# Interface mutations in a nanobody designed against an Entamoeba histolytica FERM domain-containing protein

Target, a FERM domain-containing protein from Entamoeba histolytica (possibly a single domain of it): MTKVVTMRIRFPKTYPVIYKTLRVDGELTVKASIEFIAEALHMPPEDGIGLYLPSAKKWLDNGTTLATYQEDIGEEVCLIHF

Starting nanobody (VHH): EVQLVESGGGLVQPGGSLRLSCAASGRTSNIDQMGWYRQAPGKGRELVAGIQVEDGETGYADSVKGRFTISRDNAKNTLYLQMNSLRPEDTAVYYCAFEDIIDIRGGPSYYKYWGQGTLVTVSS

Co-folded model of the target and the binder:
């Protein structure tokens, strides 16, 4: 439970604009999480996709665990090209 | 685990209205969002309107904004699509879909439940 991260993911290219709720392992890095999210959603593999936090206007660092950002992720994040 | 049955399709003249219903049965406790999709002849299936279960946020394809309204009745476990000012290009089979919360802790798990579809034909 304490290592579970729940987050809302928006996909700006998708219509209509609604979010998906995900539960992910907080021990995963941001990079690994993006890979699992893409697999779960059957998205084509693409380089240059990251997690962006609009409220803080920053990209999450690919090498950092999701749990490190858990207080920040309580808001929405975006899965987008940088 | 979830069964969806659409109704309300039919033949209507341009400018007319239809109201689609989607009756859900089975276990819906893990549903994250609900939506209406459509598939015109020779085209892929496209998302028309969606609603989030938790907070009721709605979204619409640009082609239907201002004309279509998605809503739900929690007491009847039913999803609706009110379609006004219908055009011939709205002709399609309309599907409702319910989607689970995605949980990837034990490997990816993503379930989407579909109804059988209901045909809407807009023609003079």
């Amino acid at each position: 439970m304490t290592k579970v991260v729940t987050m809302r993911i928006r996909f700006p290219k998708t219509y209509p604009v609604i979010y998906k709720t995900l539960r992910v392992d907080g021990e995963l890095t941001v990079k690994a999480s993006i890979e699992f999210i893409a697999e779960a959603l059957h998205m084509p593999p693409e380089d240059g996709i990251g997690l962006y936090l609009p409220s803080a206007k920053k990209w999450l660092d690919n090498g950092t665990t999701l749990a490190t950002y858990q207080e920040d992720i309580g808001e929405e994040v975006c899965l987008i090209h940088f | 685990e979830v069964q969806l049955v659409e109704s309300g399709g039919g033949l209507v003249q341009p400018g007319g209205s239809l109201r689609l219903s989607c009756a859900a049965s089975g276990r819906t406790s893990n549903i994250d969002q609900m939506g209406w999709y459509r598939q015109a002849p020779g085209k892929g299936r496209e998302l028309v309107a969606g609603i989030q279960v938790e907070d009721g946020e709605t979204g619409y394809a640009d082609s239907v904004k201002g004309r279509f309204t998605i809503s739900r009745d929690n007491a009847k476990n039913t999803l609706y699509l009110q379609m006004n000012s219908l055009r011939p290009e709205d002709t399609a089979v309309y599907y409702c879909a319910f989607e689970d919360i995605i949980d990837i802790r034990g490997g990816p798990s993503y379930y989407k439940y579909w109804g059988q579809g209901t045909l809407v034909t807009v023609s003079s």

The site comprised a target strand running from Tyr19 to Asp25, the loop before it, nearby Arg8 and Glu76, and a helix bearing Phe36, Ile37, Ala40 and Leu41. The nanobody's CDR3 loop paired with the strand and reached the helix, while CDR1 and CDR2 met the strand's beginning. All structures and binding outcomes here were predicted from modelled interfaces, not measured.

Each round mutated the parent sequence, meaning the best nanobody so far. Numbering is sequential along each chain, and residues below belong to the binder unless assigned to the target.

## The target strand and its charged neighbours

Round 1 combined Asp55Gly, Glu57Asp and Ile101Pro, and ranked worse than the starting sequence. Asp55 and Glu57 had formed salt bridges with target Arg8 and Arg10, respectively, and Ile101 had rested against target Thr21 and Arg23. The variant could not be placed reliably, but glycine removed a charge and proline may have distorted CDR3 beside the strand.

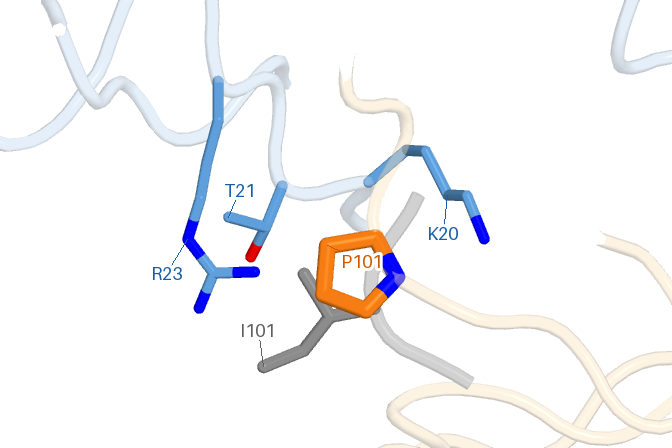
Ile101Pro near target Lys20, Thr21 and Arg23, with the old side chain gray, the new one orange and target residues blue. Only one of the repeated predictions is pictured each time, with dashes for its possible hydrogen bonds; only those that persist from model to model count as bonds in the text.

Round 2 introduced Asn30Thr, Gln33Met, Ile101Leu and Ile102Thr, and predicted affinity fell sharply. Ile102 had lain against target Lys20, Leu22 and Leu41 while its backbone hydrogen-bonded to the strand. A smaller, polar threonine plausibly suited that greasy surface less well, although no dependable model emerged to separate the four changes.

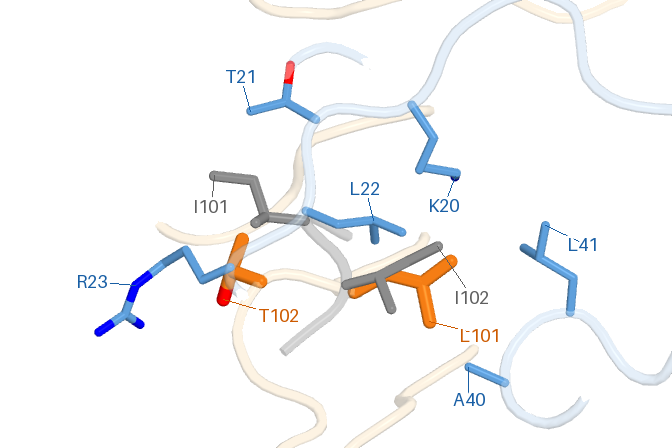
Ile102Thr and Ile101Leu beside target Lys20 to Arg23, Ala40 and Leu41.

In round 3, Gly59Ala, Ile101Val and Asp103Ala gave a predicted loss. Gly59 and Asp103 had only grazed the target, so shortening Ile101 over target Thr21 and Arg23 was one possible cause. The new binding geometry was uncertain, and the starting sequence remained the parent.

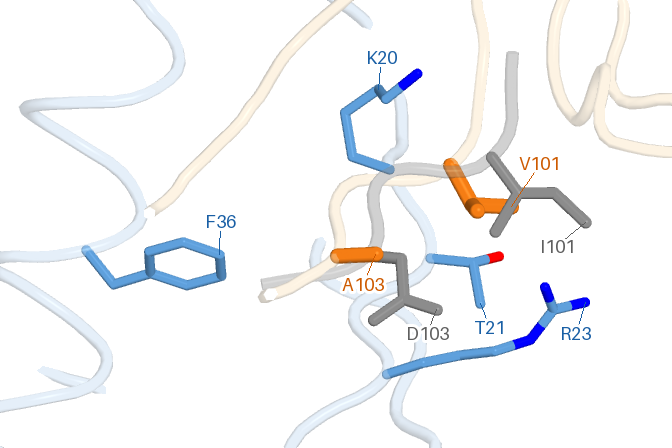
Ile101Val and Asp103Ala with target Lys20, Thr21, Arg23 and Phe36.

Round 4 brought Gln52His, Glu54Ala, Glu57Arg and Asp103Ile, and predicted affinity rose. The salt bridges from Glu54 to target Arg8 and from Glu57 to target Arg10 disappeared. Arg57 instead paired with target Glu76 and lay against target Tyr19, despite sitting near the like charge of target Arg8. His52 hydrogen-bonded to the target backbone at Ile18, whereas glutamine had done so at Tyr19, and Ile103 packed against target Arg23. The new pairing and packing may have outweighed the lost bridges, though no mutation was isolated. All four entered the parent sequence.

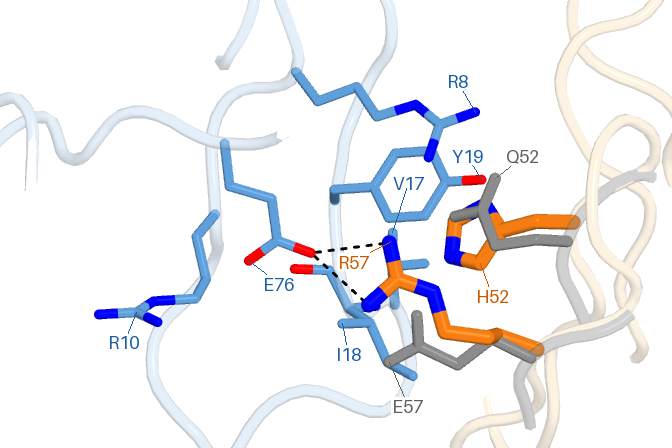
Glu57Arg and Gln52His among target Arg8, Arg10, Ile18, Tyr19 and Glu76.

## The target loops and helix face

Round 5 tested Gln33Ile alone, and it ranked far worse. Gln33 had contacted target Val17, a neighbour that should in principle suit isoleucine. With no trustworthy placement of the variant, the contacts did not explain the result.

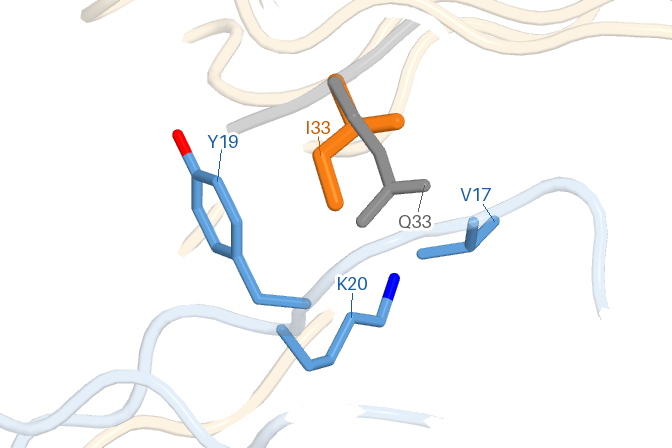
Gln33Ile, laid onto the earlier design's pose, near target Val17, Tyr19 and Lys20.

Val53Ala, Asp100Gly and Gly106Pro followed in round 6 and produced a predicted gain. Gly106 had scarcely reached target Leu28 and Phe36, whereas proline packed against both. Its ring may have covered this hydrophobic patch while stiffening CDR3. Positions 53 and 100 made no consistent target contact before or after, but could have influenced loop shape. All three mutations were carried forward.

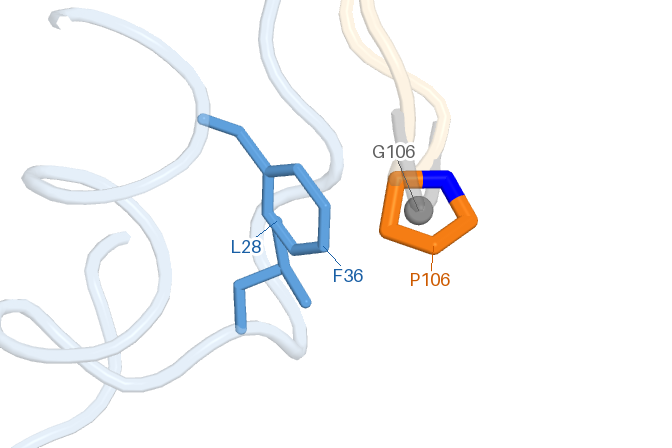
Gly106Pro beside target Leu28 and Phe36.

Round 7 tried Ile102Tyr, Ile103Trp and Pro106Glu, with much lower predicted affinity. Ile102 had fitted against target Lys20, Leu22 and Ala40, and Ile103 against target Arg23. The complex was not modelled with confidence. Bulky aromatics may have crowded the strand, and glutamate would have brought a charge to the nonpolar patch under Pro106.

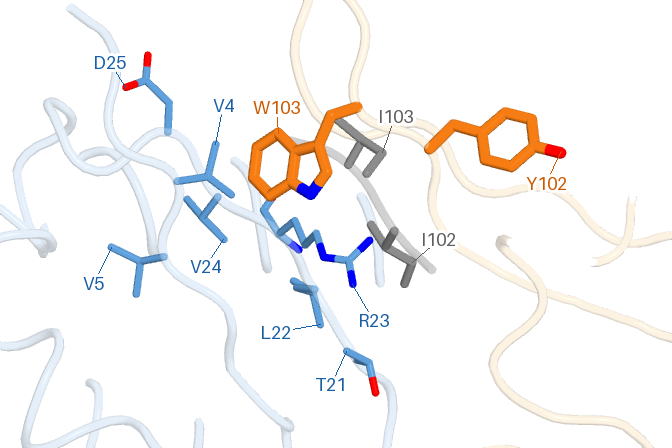
Ile102Tyr and Ile103Trp, laid onto the earlier design's pose, along target Thr21 to Asp25.

## Around target Tyr19 and Lys20

With Gln33Thr, His52Gln and Glu99Ser, round 8 gave a large predicted loss. Glu99 had formed a salt bridge with target Lys20, which serine could not reproduce. The contacts of Gln33 and His52 with target Val17 to Tyr19 were also at stake, but the variant's position was too uncertain to apportion the effect.

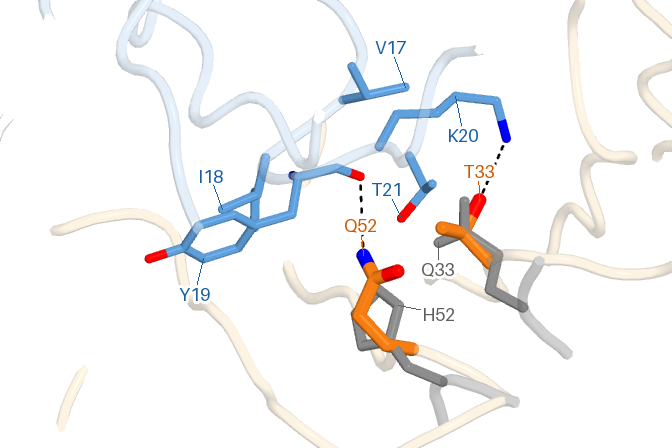
His52Gln and Gln33Thr along target Val17 to Thr21.

Round 9 combined Ile102Leu, Pro106Arg and Tyr110Trp, and ranked far worse. Leu102 kept isoleucine's packing partners and backbone hydrogen bonds, and Trp110 gained contact with target Lys20 and Leu41. Arg106, however, lost target Leu28 and only brushed target Phe36. Removing proline was thus the most visible liability, although not a demonstrated cause.

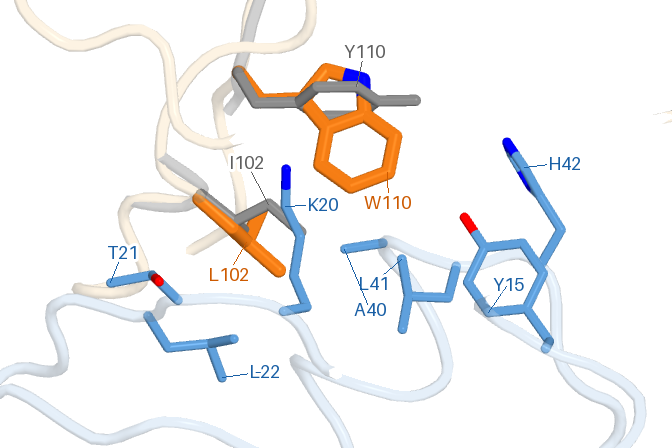
Ile102Leu and Tyr110Trp with target Lys20, Leu22, Ala40, Leu41 and His42.

Gly50Val, Asp55Asn and Ile101Val were tested in round 10, and predicted affinity fell steeply. Asp55 had made a salt bridge with target Arg8 and a hydrogen bond with target Tyr19, while neutral Asn55 held no stable contact. Val101 retained target Thr21 and Arg23 but not Leu22. Gln33 and framework Leu47 also lost their packing on the target loop at Pro16 and Val17, suggesting that this flank had loosened.

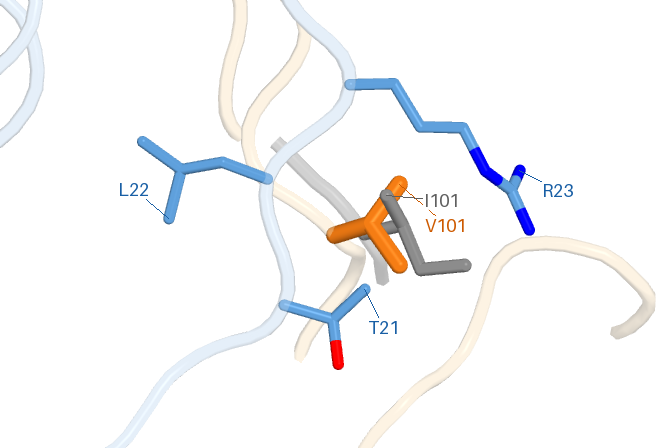
Ile101Val against target Thr21, Leu22 and Arg23.

## The CDR3 strand pairing and its flanks

Round 11 introduced Asn30Asp, Ile101Tyr and Pro106Phe, for a large predicted loss. Asn30 had been peripheral, but Ile101 had covered target Thr21 to Arg23, and Pro106 had met target Leu28 and Phe36. The aromatic replacements may have been too large, though no reliable complex was available to show this.

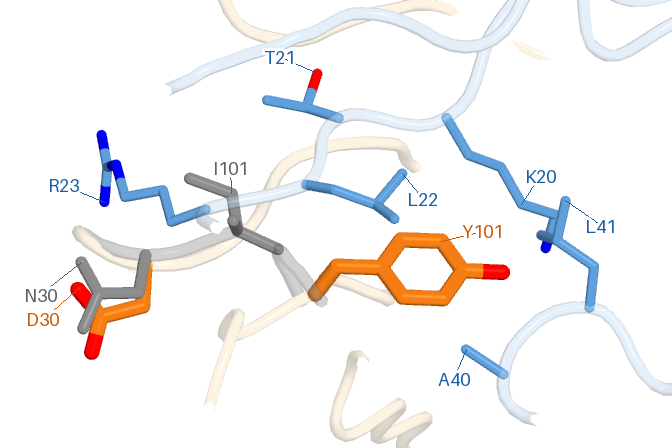
Ile101Tyr and Asn30Asp, laid onto the earlier design's pose, near target Lys20 to Arg23.

In round 12, Asp32Thr, Ile103Gln, Pro106Leu and Pro108Leu ranked far worse than the parent sequence. Asp32 had hydrogen-bonded to both the backbone and side chain of target Thr21, and Pro108 had rested on target Glu39 and Ala40. The new arrangement was unresolved. Disturbed hydrogen bonds and a loop loosened by losing two prolines were both plausible causes.

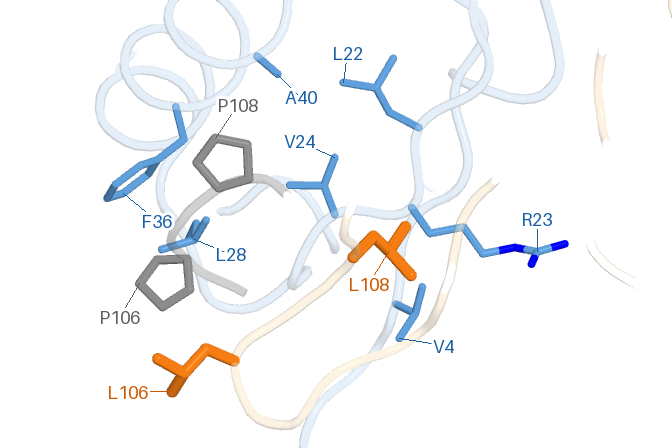
Pro108Leu and Pro106Leu, laid onto the earlier design's pose, near target Leu28, Phe36 and Ala40.

Round 13 made Asp55Trp, Arg57Tyr and Ile104Met, and predicted affinity was much lower. The charges that had paired with target Arg8 and Glu76 were both removed. Ile104 had nestled among target Leu22, Val24, Phe36 and Ile37, where flexible methionine might fit less snugly. No convincing binding mode was obtained.

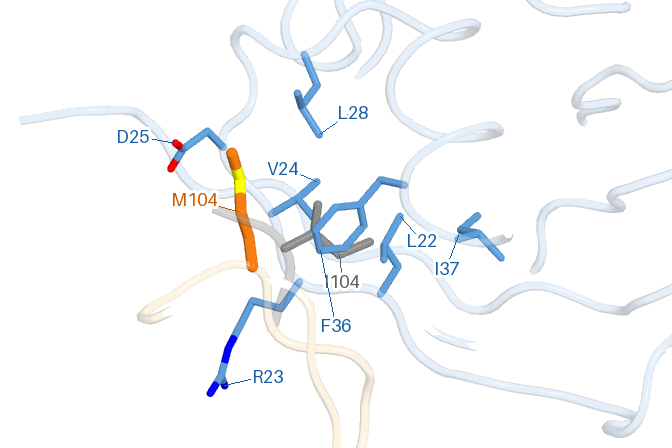
Ile104Met among target Leu22, Val24, Phe36 and Ile37.

Ile101His, the sole mutation of round 14, caused a large predicted loss. Isoleucine had packed across target Thr21, Leu22 and Arg23. Although histidine could not be positioned with certainty, the result suggested that a flat, polar ring was a poor substitute for that aliphatic shape.

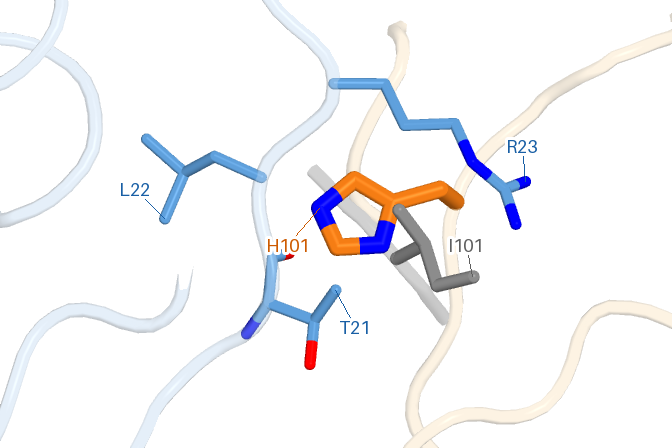
Ile101His, laid onto the earlier design's pose, beside target Thr21, Leu22 and Arg23.

## Contacts across the three CDRs

Round 15 returned to Gln33Ile, and predicted affinity rose. Ile33 kept the contact with target Val17 and added target Lys20, whose long side chain offers nonpolar surface. Elsewhere, Tyr110 gained a hydrogen bond to target His42. The same mutation had ranked far worse in round 5, before Val53Ala, Asp100Gly and Gly106Pro were present. Those changes may have helped accommodate it, but the contacts did not establish how. Ile33 joined the parent sequence.

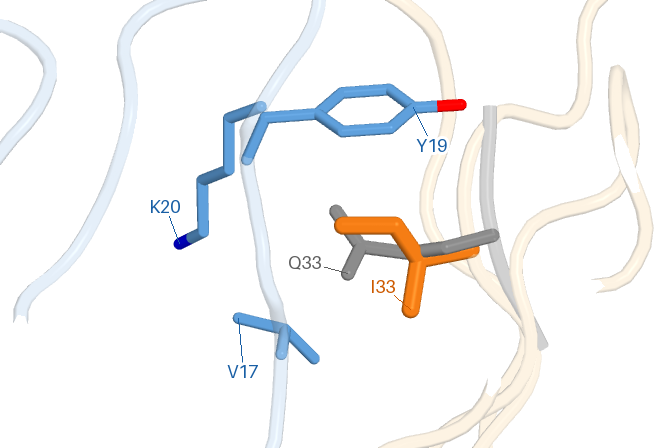
Gln33Ile with target Val17, Tyr19 and Lys20.

Round 16 combined Ala54Arg, Arg57Ile and Pro106Gly, and ranked far worse. The mutations removed the partner of target Glu76 and the ring that had met target Leu28 and Phe36. Arg54 may also have been repelled by target Arg8, although the modelled geometry was unreliable.

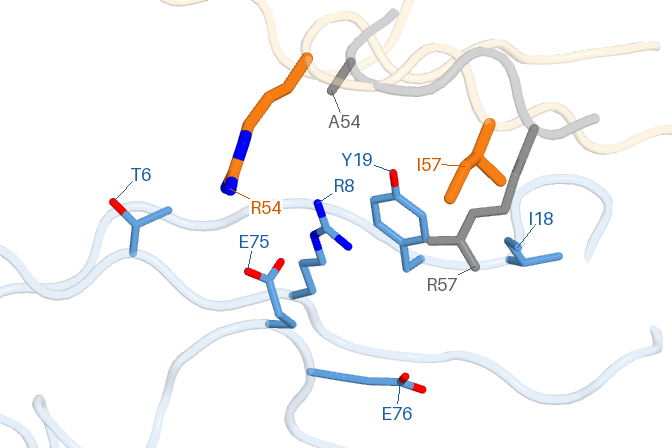
Arg57Ile and Ala54Arg near target Arg8, Ile18, Tyr19 and Glu76.

After His52Phe, Ile101Tyr and Ile102Met in round 17, predicted affinity fell substantially. Phenylalanine lacks the ring nitrogens that probably let His52 hydrogen-bond to the backbone of target Ile18, and two isoleucines lining the target strand changed shape together. Without a credible complex, these effects could not be distinguished.

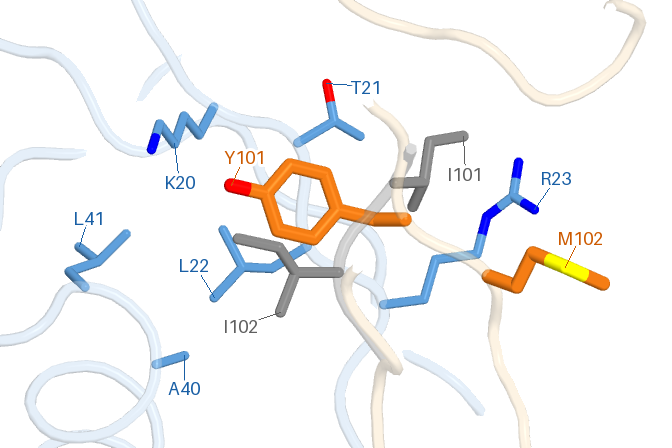
Ile101Tyr and Ile102Met, laid onto the earlier design's pose, beside target Lys20 to Arg23, Ala40 and Leu41.

Round 18 introduced Asp32Tyr, Gly59Trp, Ile104Asp and Pro106Leu, and the predicted loss was large. Ile104 had contacted target Val24, Phe36 and Ile37, a hydrophobic setting in which aspartate would probably be costly to bury. The hydrogen bonds from Asp32 to target Thr21 were likely lost too, though the variant's placement remained doubtful.

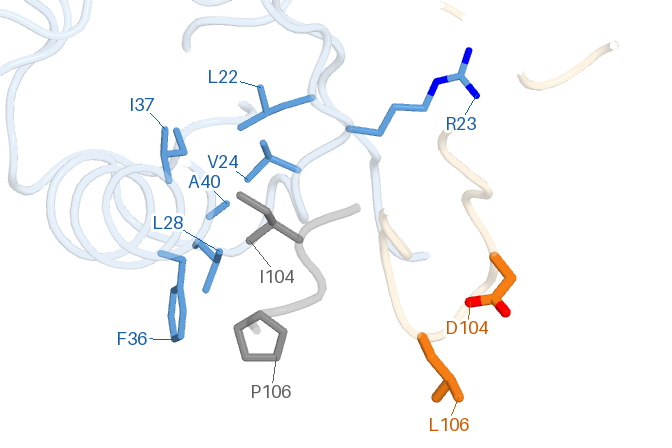
Ile104Asp and Pro106Leu, laid onto the earlier design's pose, near target Val24, Leu28, Phe36 and Ile37.

## The whole interface

The best design was that of round 15, with far higher predicted affinity than the start and a confidently modelled interface. It carried Gln33Ile, Gln52His, Val53Ala, Glu54Ala, Glu57Arg, Asp100Gly, Asp103Ile and Gly106Pro.

Final sequence: EVQLVESGGGLVQPGGSLRLSCAASGRTSNIDIMGWYRQAPGKGRELVAGIHAADGRTGYADSVKGRFTISRDNAKNTLYLQMNSLRPEDTAVYYCAFEGIIIIRPGPSYYKYWGQGTLVTVSS

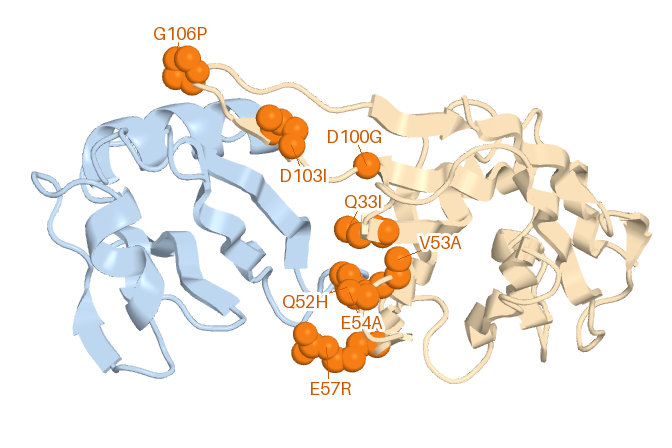
The final complex, with the target pale blue, the binder pale orange and side chains that differ from the start as orange spheres.

The predictions favored a CDR3 that paired its backbone with target Thr21, Arg23 and Asp25 and presented isoleucines at positions 101 to 104. Compact prolines at 106 and 108 covered the target helix, and Tyr110 hydrogen-bonded to target His42. Around this core, the favored design placed acidic side chains at 32, 55 and 99, facing target Thr21, Arg8 and Lys20, respectively. It also had histidine at 52 for the backbone of target Ile18 and arginine at 57 for target Glu76. Isoleucine at 33 was favored only once the round 6 mutations were present.

The predictions disfavored variants with aromatic residues at 101 or 102, charge at 104 or 106, or no partner for target Arg8, Lys20 or Glu76. Even conservative replacements of Ile101 and Ile102 appeared only in lower-ranked designs, suggesting that shape mattered as well as hydrophobicity. Only positions 33 and 101 were tested alone, so the other preferences remained inferences from grouped mutations.